# Interface mutations in an antibody Fv against a DUF2007 domain protein

## The starting interface

The starting design is an antibody Fv modelled against a largely helical face of its target, a DUF2007 domain-containing protein from Cytophagales. All structures and effects on binding described here come from calculation, not from experiment.

Target sequence: MENWIKIFEDASPVRAEIVKGVLESHGIGAVILDRKESAYKIHGYCEVMVQKENSSIATKIIQDEVTF

Starting design: VH: EVQLVQSGAEVKKPGESLKISCKGSGYTSRAFLIGWVRQMPGKGLEWMGMIVIITSFARYSPSFQGQVTISADKSITTAYLQWSSLKASDTAMYYCARIELKNGAIQWDPWGQGTLVTVSS VL: DIVMTQTPLSSPVTLGQPASISCRSSQSLVDDNGNNQLSWLQQRPGQPPRLLIYKGSNRFSGVPDRFSGSGAGTDFTLKISRVEAEDVGVYYCMQSDVDEATFGGGTKVEIK

In silico complex, binder last:
Amino acid sequence: MENWIKIFEDASPVRAEIVKGVLESHGIGAVILDRKESAYKIHGYCEVMVQKENSSIATKIIQDEVTF
Amino acid sequence: EVQLVQSGAEVKKPGESLKISCKGSGYTSRAFLIGWVRQMPGKGLEWMGMIVIITSFARYSPSFQGQVTISADKSITTAYLQWSSLKASDTAMYYCARIELKNGAIQWDPWGQGTLVTVSS
Amino acid sequence: DIVMTQTPLSSPVTLGQPASISCRSSQSLVDDNGNNQLSWLQQRPGQPPRLLIYKGSNRFSGVPDRFSGSGAGTDFTLKISRVEAEDVGVYYCMQSDVDEATFGGGTKVEIK
């Protein structure tokens, strides 16, 4: 799925799940990549991915409806 | 106005299964997160875990991992707490609460009225 | 793991007099934005907990102004300026994020 783009990331899997849930409630498909360990981060972190065509609307939905 | 209504009190025997519920109403936020808290008789509050209602993603306190199952039905905004085999030590009051990110803070409000579970031979 | 320690365990108070409850965390509760993520809950006899104070010092909606929170970092205090009969109950401090929560052991406030 080479046309997927990261629109949100956080160390908290719960925060990532909230973002995914909000996007899906608007009909935006989202996938979470759970990065347990990486060369850059010793703690796990999560990335929320959407299809590139939905990037702009997903970003706006997050800005309008998700406050952390 | 948001309200959480929990299922009624239960009297059970050791080894029986149980599923209790926490139903939300009147909410307007999509970031609907429910925490579960145990209070044993005469004791303080213990965090059991939490669930993102809309995705059914649950997290557990290490003390409760493998001891209970937290689940949700987003179509009726309901969270569940269940045991496959109750023990006498599960006798307690169980509370649910909404966890909201608001005003730069994590706010646990409102709380359900509690479900008393009594497990005795 | 964060440990939350409350003192005293019990606070018998003469009606109309102040009460003061201390909470100490094993780690700083200051988040990346400089906010102290510490809440205070009240549990009246036979009732569920209710939120009193969030972010260390902010009163939640509908909470009387005789309740005040102070402190920062690891040391926090809840004060009741003049205890009323309806203030009888157990008070808990709590640290929380969306991934976990830890409660203090509770402080029972009662009228002597």

Binder residues are labelled HC (heavy chain) or LC (light chain) and numbered sequentially along each chain; residues without a chain label belong to the target.

HC Leu33, HC Phe57, HC Arg59 and LC Val98 surround target Val14, while LC Asp99 hydrogen-bonds to Ser12 and the Val14 backbone. Further along the helix, HC Thr55 hydrogen-bonds to Glu17, HC Val52 rests on Ile18 and HC Ile54 covers Gly21. HC Arg30 reaches Ser25, His26 and Glu65, and HC Leu101 meets the terminal Phe68. Each mutant is made from, and compared with, the best design so far, called the incumbent.

## The ends of the target helix

The first mutant combines HC arginine 30 to isoleucine, LC aspartate 31 to asparagine and LC glutamate 100 to aspartate, and is predicted to be neutral. HC Ile30 gives up the hydrogen bond to Ser25 and the salt bridge to Glu65, while HC Leu33 gains contact with Ile18. Neither LC position engages the target steadily. The incumbent stays.

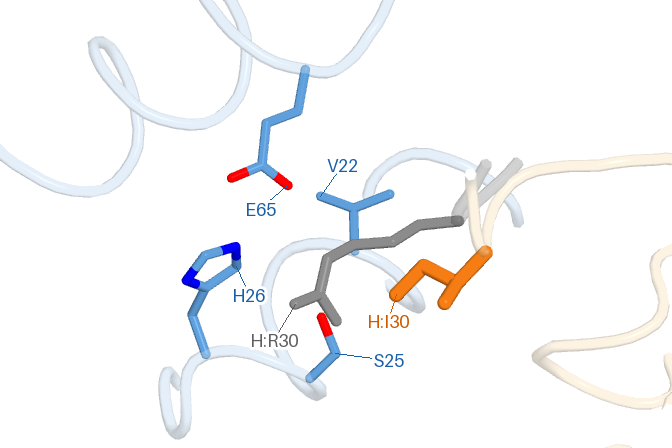
HC arginine 30 (gray) to isoleucine (orange), with target Val22, Ser25, His26 and Glu65 in blue. In every panel, a dashed line is a polar contact in that particular model; the description keeps to bonds found in a majority of the models.

Changing HC arginine 30 to glutamine and LC aspartate 99 to glutamate also leaves predicted affinity about the same, and is not adopted. HC Gln30 only grazes Val22 and Glu65. LC Glu99 keeps the Ser12 hydrogen bond but not the one to the Val14 backbone. Both mutants suggest that the salt bridge is dispensable.

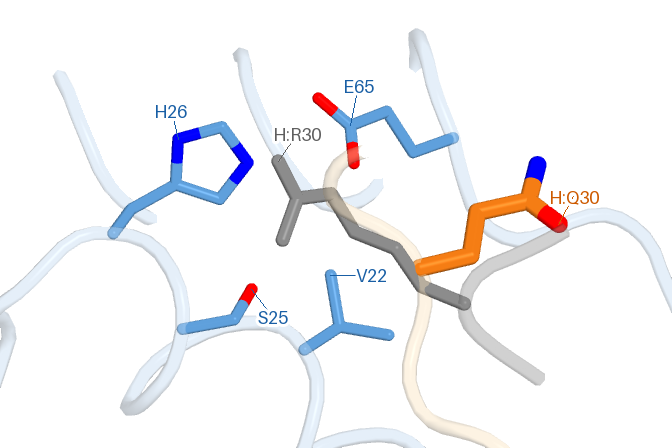
HC arginine 30 to glutamine, beside target Val22, Ser25, His26 and Glu65.

With HC arginine 30 to phenylalanine and HC phenylalanine 57 to arginine, predicted affinity decreases sharply. No reliable complex emerges, so the new contacts are unknown. HC Phe57 normally covers Pro13, Val14 and Glu17, and a charged replacement may suit this mostly nonpolar patch poorly, although HC Phe30 could contribute too.

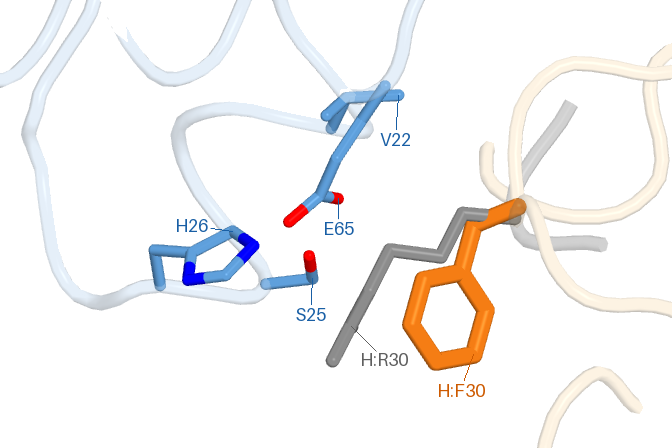
HC arginine 30 to phenylalanine, near target Ser25, His26 and Glu65.

## The helix face and the loop before it

HC valine 52 to lysine with HC phenylalanine 57 to tyrosine is strongly disfavored by the calculation. This mutant cannot be placed with confidence either. HC Val52 lies against Ile18, where a long, charged lysine would probably be hard to accommodate.

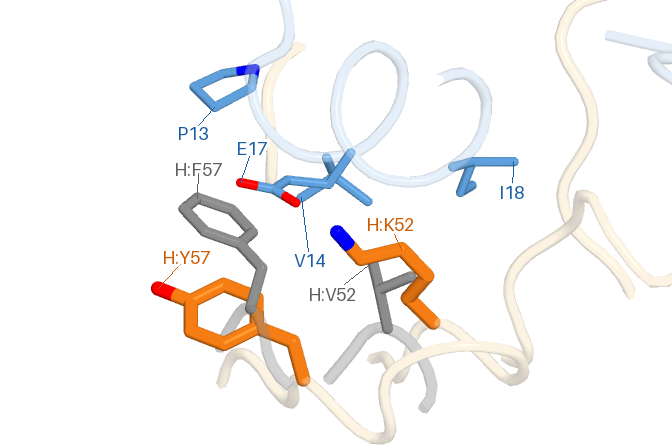
HC valine 52 to lysine and HC phenylalanine 57 to tyrosine, with target Pro13, Val14, Glu17 and Ile18.

The mutant carrying HC alanine 31 to serine and HC isoleucine 54 to tyrosine is predicted to bind more tightly and becomes the incumbent. The tyrosine extends the contact from Gly21 to Glu24 and Ser25, plausibly because glycine leaves room for a flat ring. HC Ser31 only brushes Ile18 and Val22. Elsewhere, HC Leu101 reaches Arg15, and backbone hydrogen bonds form from HC Asn103 to Thr67 and from HC Gly104 to Phe68, though LC Asp99 loses its bond to the Val14 backbone. Neither mutation can be credited alone.

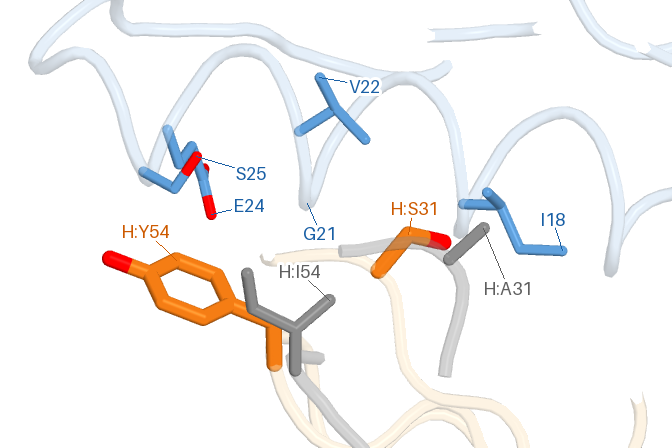
HC isoleucine 54 to tyrosine and HC alanine 31 to serine, with target Ile18, Gly21, Val22, Glu24 and Ser25.

Returning HC tyrosine 54 to isoleucine while changing HC phenylalanine 57 to tyrosine is equivalent by the score, so the incumbent stands. HC Ile54 again covers only Gly21, and HC Tyr57 keeps the phenylalanine's contacts. Either HC Tyr54 adds little or HC Tyr57 offsets its loss. The tolerance of HC Tyr57 here points to HC Lys52 as the earlier problem.

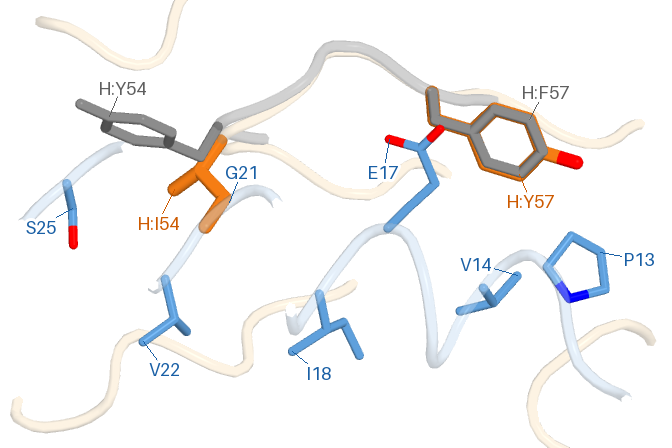
HC phenylalanine 57 to tyrosine and HC tyrosine 54 to isoleucine, with target Pro13, Val14, Glu17, Gly21 and Ser25.

HC tyrosine 54 to threonine with LC aspartate 99 to isoleucine is predicted to be highly deleterious. The model yields no dependable binding orientation. Isoleucine cannot replace the aspartate side chain as a hydrogen-bond partner for Ser12, as glutamate can, and threonine offers less surface than tyrosine. Either loss may matter.

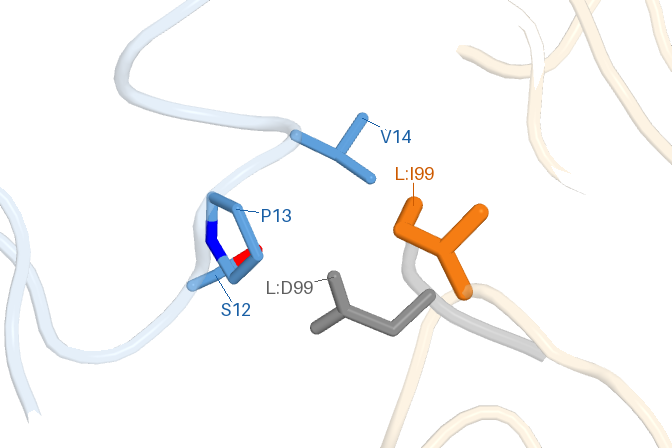
LC aspartate 99 to isoleucine, beside target Ser12, Pro13 and Val14.

After HC isoleucine 34 to valine and LC valine 98 to alanine, predicted affinity increases, and both mutations are carried forward. LC Ala98 still contacts Val14 and Arg15, and neighboring LC Asp99 recovers its bond to the Val14 backbone. The smaller side chain may let the loop settle better. HC position 34 has no steady target contact before or after, but could act indirectly.

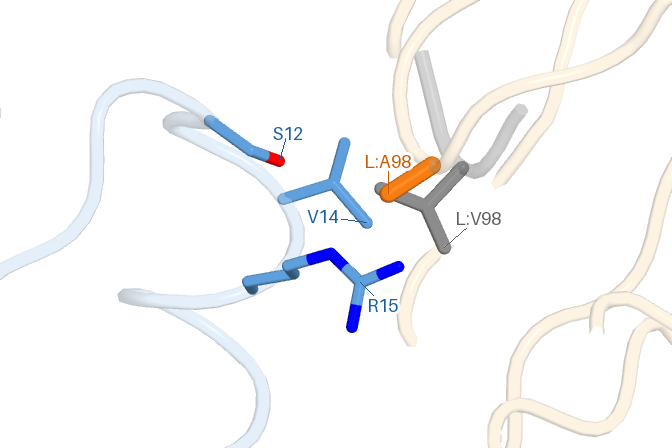
LC valine 98 to alanine, with target Ser12, Val14 and Arg15.

A mutant with HC valine 52 to lysine, HC threonine 55 to arginine and HC isoleucine 106 to methionine is predicted to bind far more weakly. Its placement is uncertain. In the incumbent, HC Val52 lies on Glu17 and Ile18, HC Thr55 hydrogen-bonds to Glu17 and HC Ile106 skims Arg15. Positive charges might seem to complement Glu17, but their bulk probably outweighs any attraction.

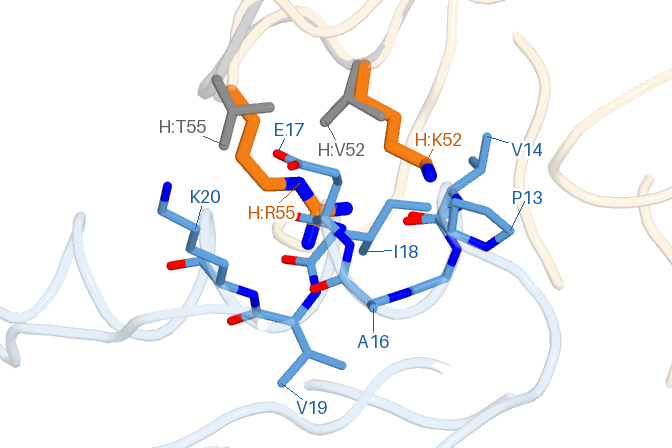
HC threonine 55 to arginine and HC valine 52 to lysine, overlaid on the incumbent's pose beside target Pro13 through Lys20.

## The target's C-terminal tail and its surroundings

Combining HC tyrosine 54 to isoleucine, HC arginine 59 to leucine and HC leucine 101 to valine is inferior by the score. HC Leu59 preserves contact with Val14, but HC Ile54 relinquishes Glu24 and Ser25, and HC Val101 keeps Phe68 without reaching Arg15. HC Val52 also leaves Ile18. The cumulative loss of packing is a likely cause.

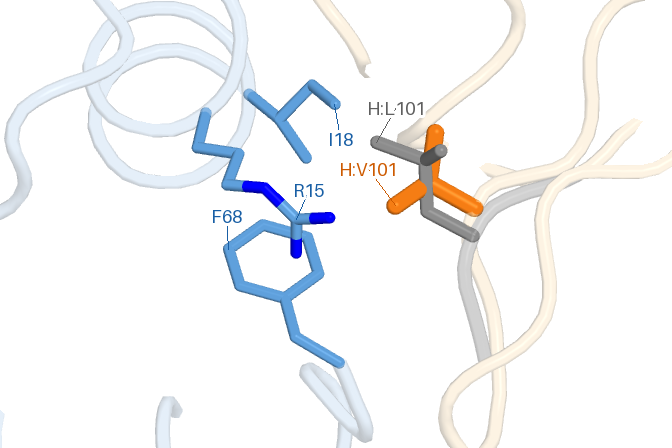
HC leucine 101 to valine, with target Arg15, Ile18 and Phe68.

HC arginine 30 to threonine, HC alanine 105 to glycine and LC aspartate 31 to tyrosine are together favored by the calculation and give a new incumbent. Where the aspartate has no lasting contact, LC Tyr31 hydrogen-bonds to Asp10 and lies against Asp10, Arg15 and Phe68, a site that suits a ring bearing a hydroxyl. HC Thr30 forgoes the Glu65 salt bridge and bonds to Ser25 through backbone and side chain, while HC Gly105 lightly touches Thr67 and Phe68.

The Fv also shifts. HC Ser31 gains Val22, HC Met50 gains Ile18 and HC Leu101 gains Val66, while HC Leu33 leaves Val14, HC Val52 leaves Glu17 and HC Tyr54 leaves Gly21. LC Tyr31 is a plausible driver, but its effect is not isolated.

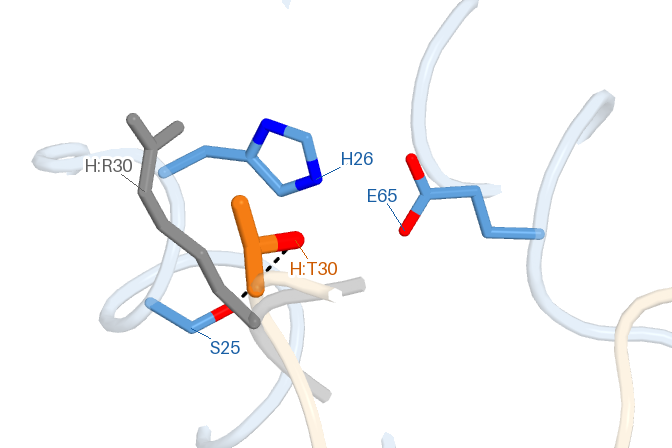
HC arginine 30 to threonine near target Ser25, His26 and Glu65, with the parent design overlaid on the mutant's pose.

With HC leucine 101 to phenylalanine and LC tyrosine 31 to tryptophan, predicted affinity decreases greatly. HC Phe101 contacts Arg15, Ile18 and Phe68 but loses Val66 and the backbone hydrogen bond to Thr67. LC Trp31 loses Asp10 and Phe68 and scarcely reaches Arg15. The Fv moves and regains several of its earlier helix contacts, suggesting that one or both larger rings fit the incumbent's orientation poorly.

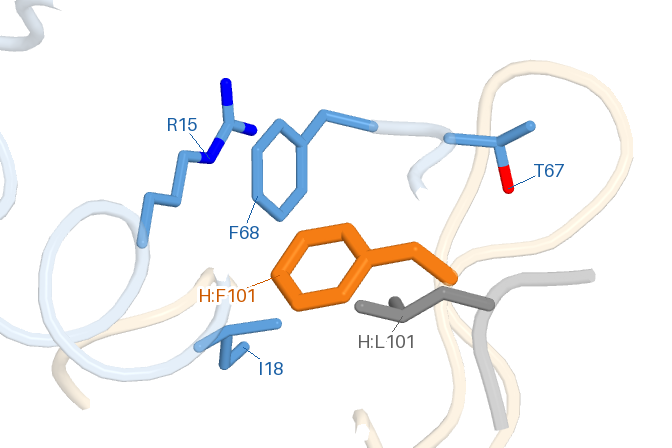
HC leucine 101 to phenylalanine, overlaid in the mutant's pose with target Arg15, Ile18, Thr67 and Phe68.

HC lysine 102 to asparagine, HC glycine 104 to threonine and LC tyrosine 31 to valine produce a mutant far inferior by the score. HC Asn102 loses the lysine's contact with Glu65, HC Thr104 loses a light touch on Thr67, and the Fv again shifts. LC Val31 does not engage the target, probably because it lacks both the reach and the hydroxyl of tyrosine.

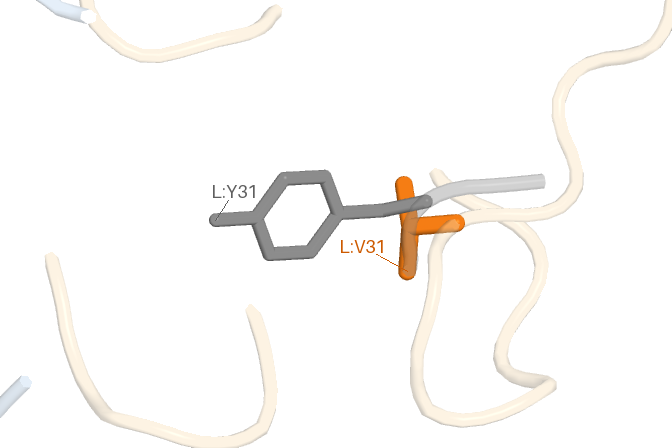
LC tyrosine 31 to valine, overlaid in the mutant's pose, with no target residue near enough to draw.

The combination of HC methionine 50 to tryptophan, HC glycine 104 to glutamine and LC tyrosine 31 to lysine is predicted to be strongly deleterious. HC Trp50 loses Ile18 and only grazes Val14, and HC Gln104 makes no stable contact. Nor does LC Lys31, despite a charge that could pair with Asp10. LC Asn33 and LC Asn35 lose their hydrogen bonds to the Phe68 backbone, so the loop appears to release the tail.

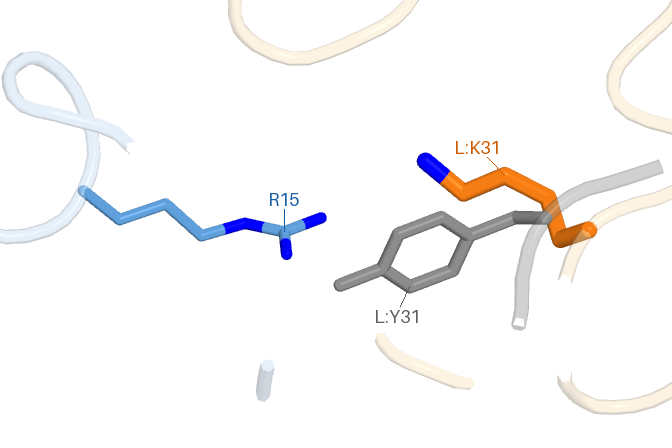
LC tyrosine 31 to lysine, overlaid in the mutant's pose with target Arg15.

A mutant with HC leucine 101 to tyrosine and LC asparagine 33 to phenylalanine is predicted to bind much more weakly. Like phenylalanine at that position, HC Tyr101 trades Val66 and the Thr67 bond for Arg15 and Ile18 as the Fv moves. LC Phe33 cannot make the asparagine's bond to Phe68. Retaining LC Tyr31 is apparently not enough to hold the orientation.

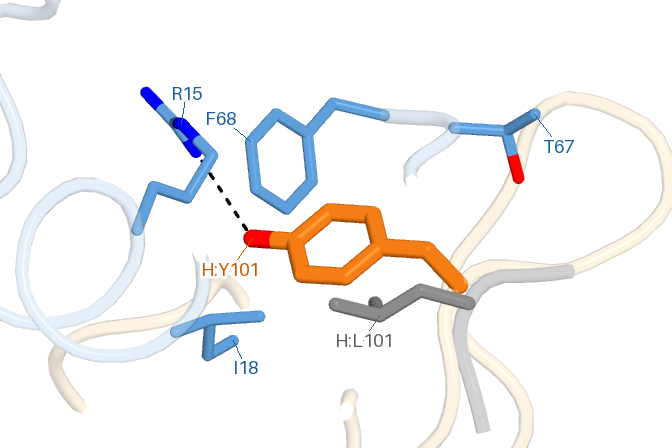
HC leucine 101 to tyrosine, overlaid in the mutant's pose with target Arg15, Ile18, Thr67 and Phe68.

## The flanks at target Ser25 and Asp10

Reverting HC serine 31 to alanine, HC tyrosine 54 to isoleucine and LC tyrosine 31 to aspartate is heavily disfavored by the calculation. Contact with Val22 loosens, HC Ile54 exchanges Glu24 and Ser25 for Gly21, and LC Asp31 abandons Asp10, Arg15 and Phe68. The Fv shifts, and weakening both flanks at once may explain the size of the effect.

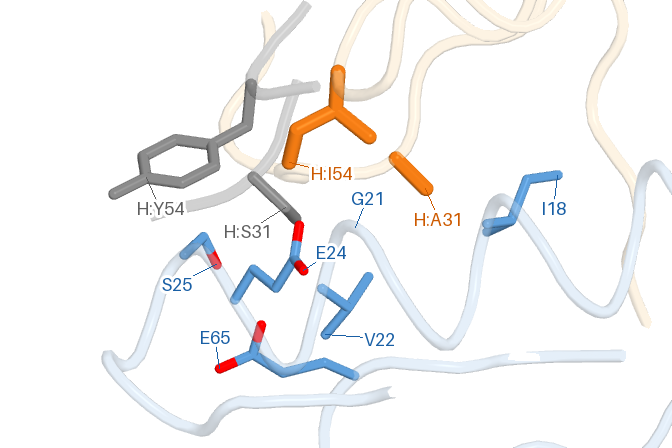
HC tyrosine 54 to isoleucine and HC serine 31 to alanine, with target Ile18, Gly21, Val22, Glu24 and Ser25.

For HC threonine 30 to arginine, LC tyrosine 31 to aspartate and LC glutamine 37 to leucine, predicted affinity decreases, though less steeply. The tyrosine's contacts vanish, LC Leu37 loses a marginal contact with Phe68, and the Fv moves. HC Arg30 restores the Glu65 salt bridge, which may cushion the loss, as may the retention of HC Ser31 and HC Tyr54.

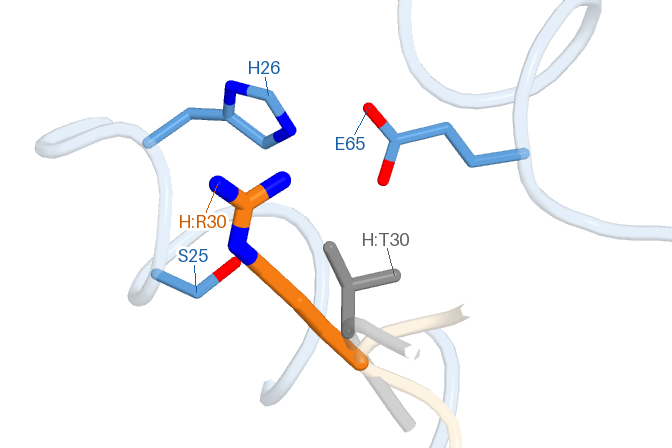
HC threonine 30 to arginine, overlaid in the mutant's pose with target Ser25, His26 and Glu65.

HC isoleucine 106 to valine with LC tyrosine 31 to tryptophan is far inferior by the score. The shorter HC Val106 no longer reaches Phe68, and LC Trp31 keeps only Arg15 as the Fv shifts. Both mutants with LC Trp31 lose the Asp10 hydrogen bond, suggesting that aromatic character alone does not satisfy this site.

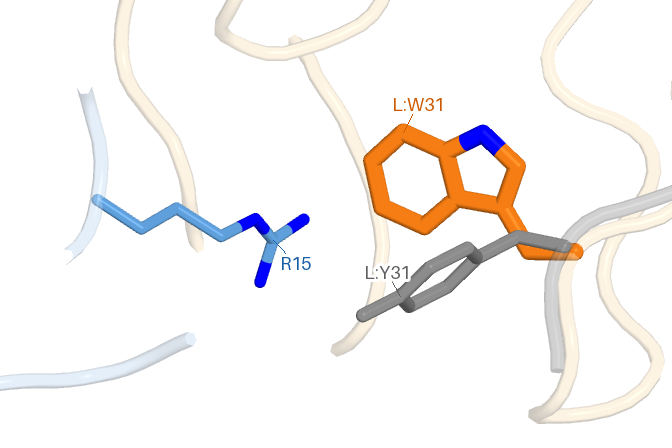
LC tyrosine 31 to tryptophan, overlaid in the mutant's pose with target Arg15.

## The interface as a whole

The best design carries HC Thr30, HC Ser31, HC Val34, HC Tyr54, HC Gly105, LC Tyr31 and LC Ala98. Its interface is modelled with confidence, and it is predicted to bind far more tightly than the starting design.

Final design: VH: EVQLVQSGAEVKKPGESLKISCKGSGYTSTSFLVGWVRQMPGKGLEWMGMIVIYTSFARYSPSFQGQVTISADKSITTAYLQWSSLKASDTAMYYCARIELKNGGIQWDPWGQGTLVTVSS VL: DIVMTQTPLSSPVTLGQPASISCRSSQSLVYDNGNNQLSWLQQRPGQPPRLLIYKGSNRFSGVPDRFSGSGAGTDFTLKISRVEAEDVGVYYCMQSDADEATFGGGTKVEIK

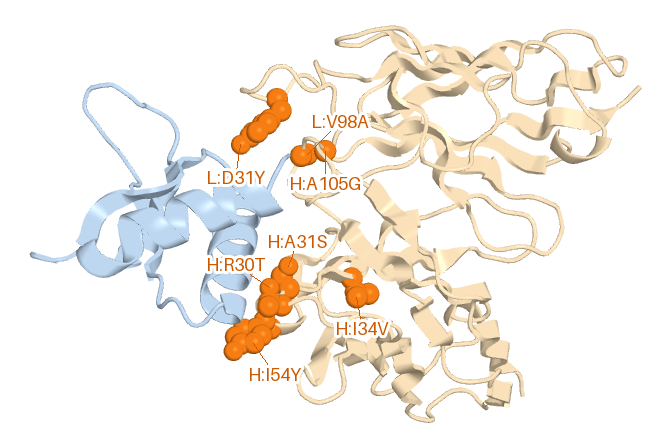
The final complex, with the target in pale blue, the binder in pale orange and side chains that differ from the start as orange spheres.

The predictions favor a binder that holds the target's helix and C-terminal tail together, although individual preferences are inferred from mutations made in groups. Near the tail, they favor tyrosine at LC 31 to span Asp10, Arg15 and Phe68, aliphatic HC Leu101 and HC Ile106 against Phe68, and hydrogen-bond donors at LC 33 and LC 35 for its backbone.

Along the helix, they favor nonpolar HC Leu33, HC Met50 and HC Val52 around Ile18, an aromatic ring at HC 57 over Val14, a small residue at LC 98 and an acidic partner for Ser12 at LC 99. HC Thr30, HC Ser31 and HC Tyr54 suit the far end, where a salt bridge to Glu65 appears optional.

The calculation disfavors combinations that put long cationic side chains at HC 52, HC 55 or HC 57, place aromatic rings at HC 50 or HC 101, shorten the aliphatic residues beside Phe68, make LC 33 or LC 99 nonpolar, or replace LC Tyr31.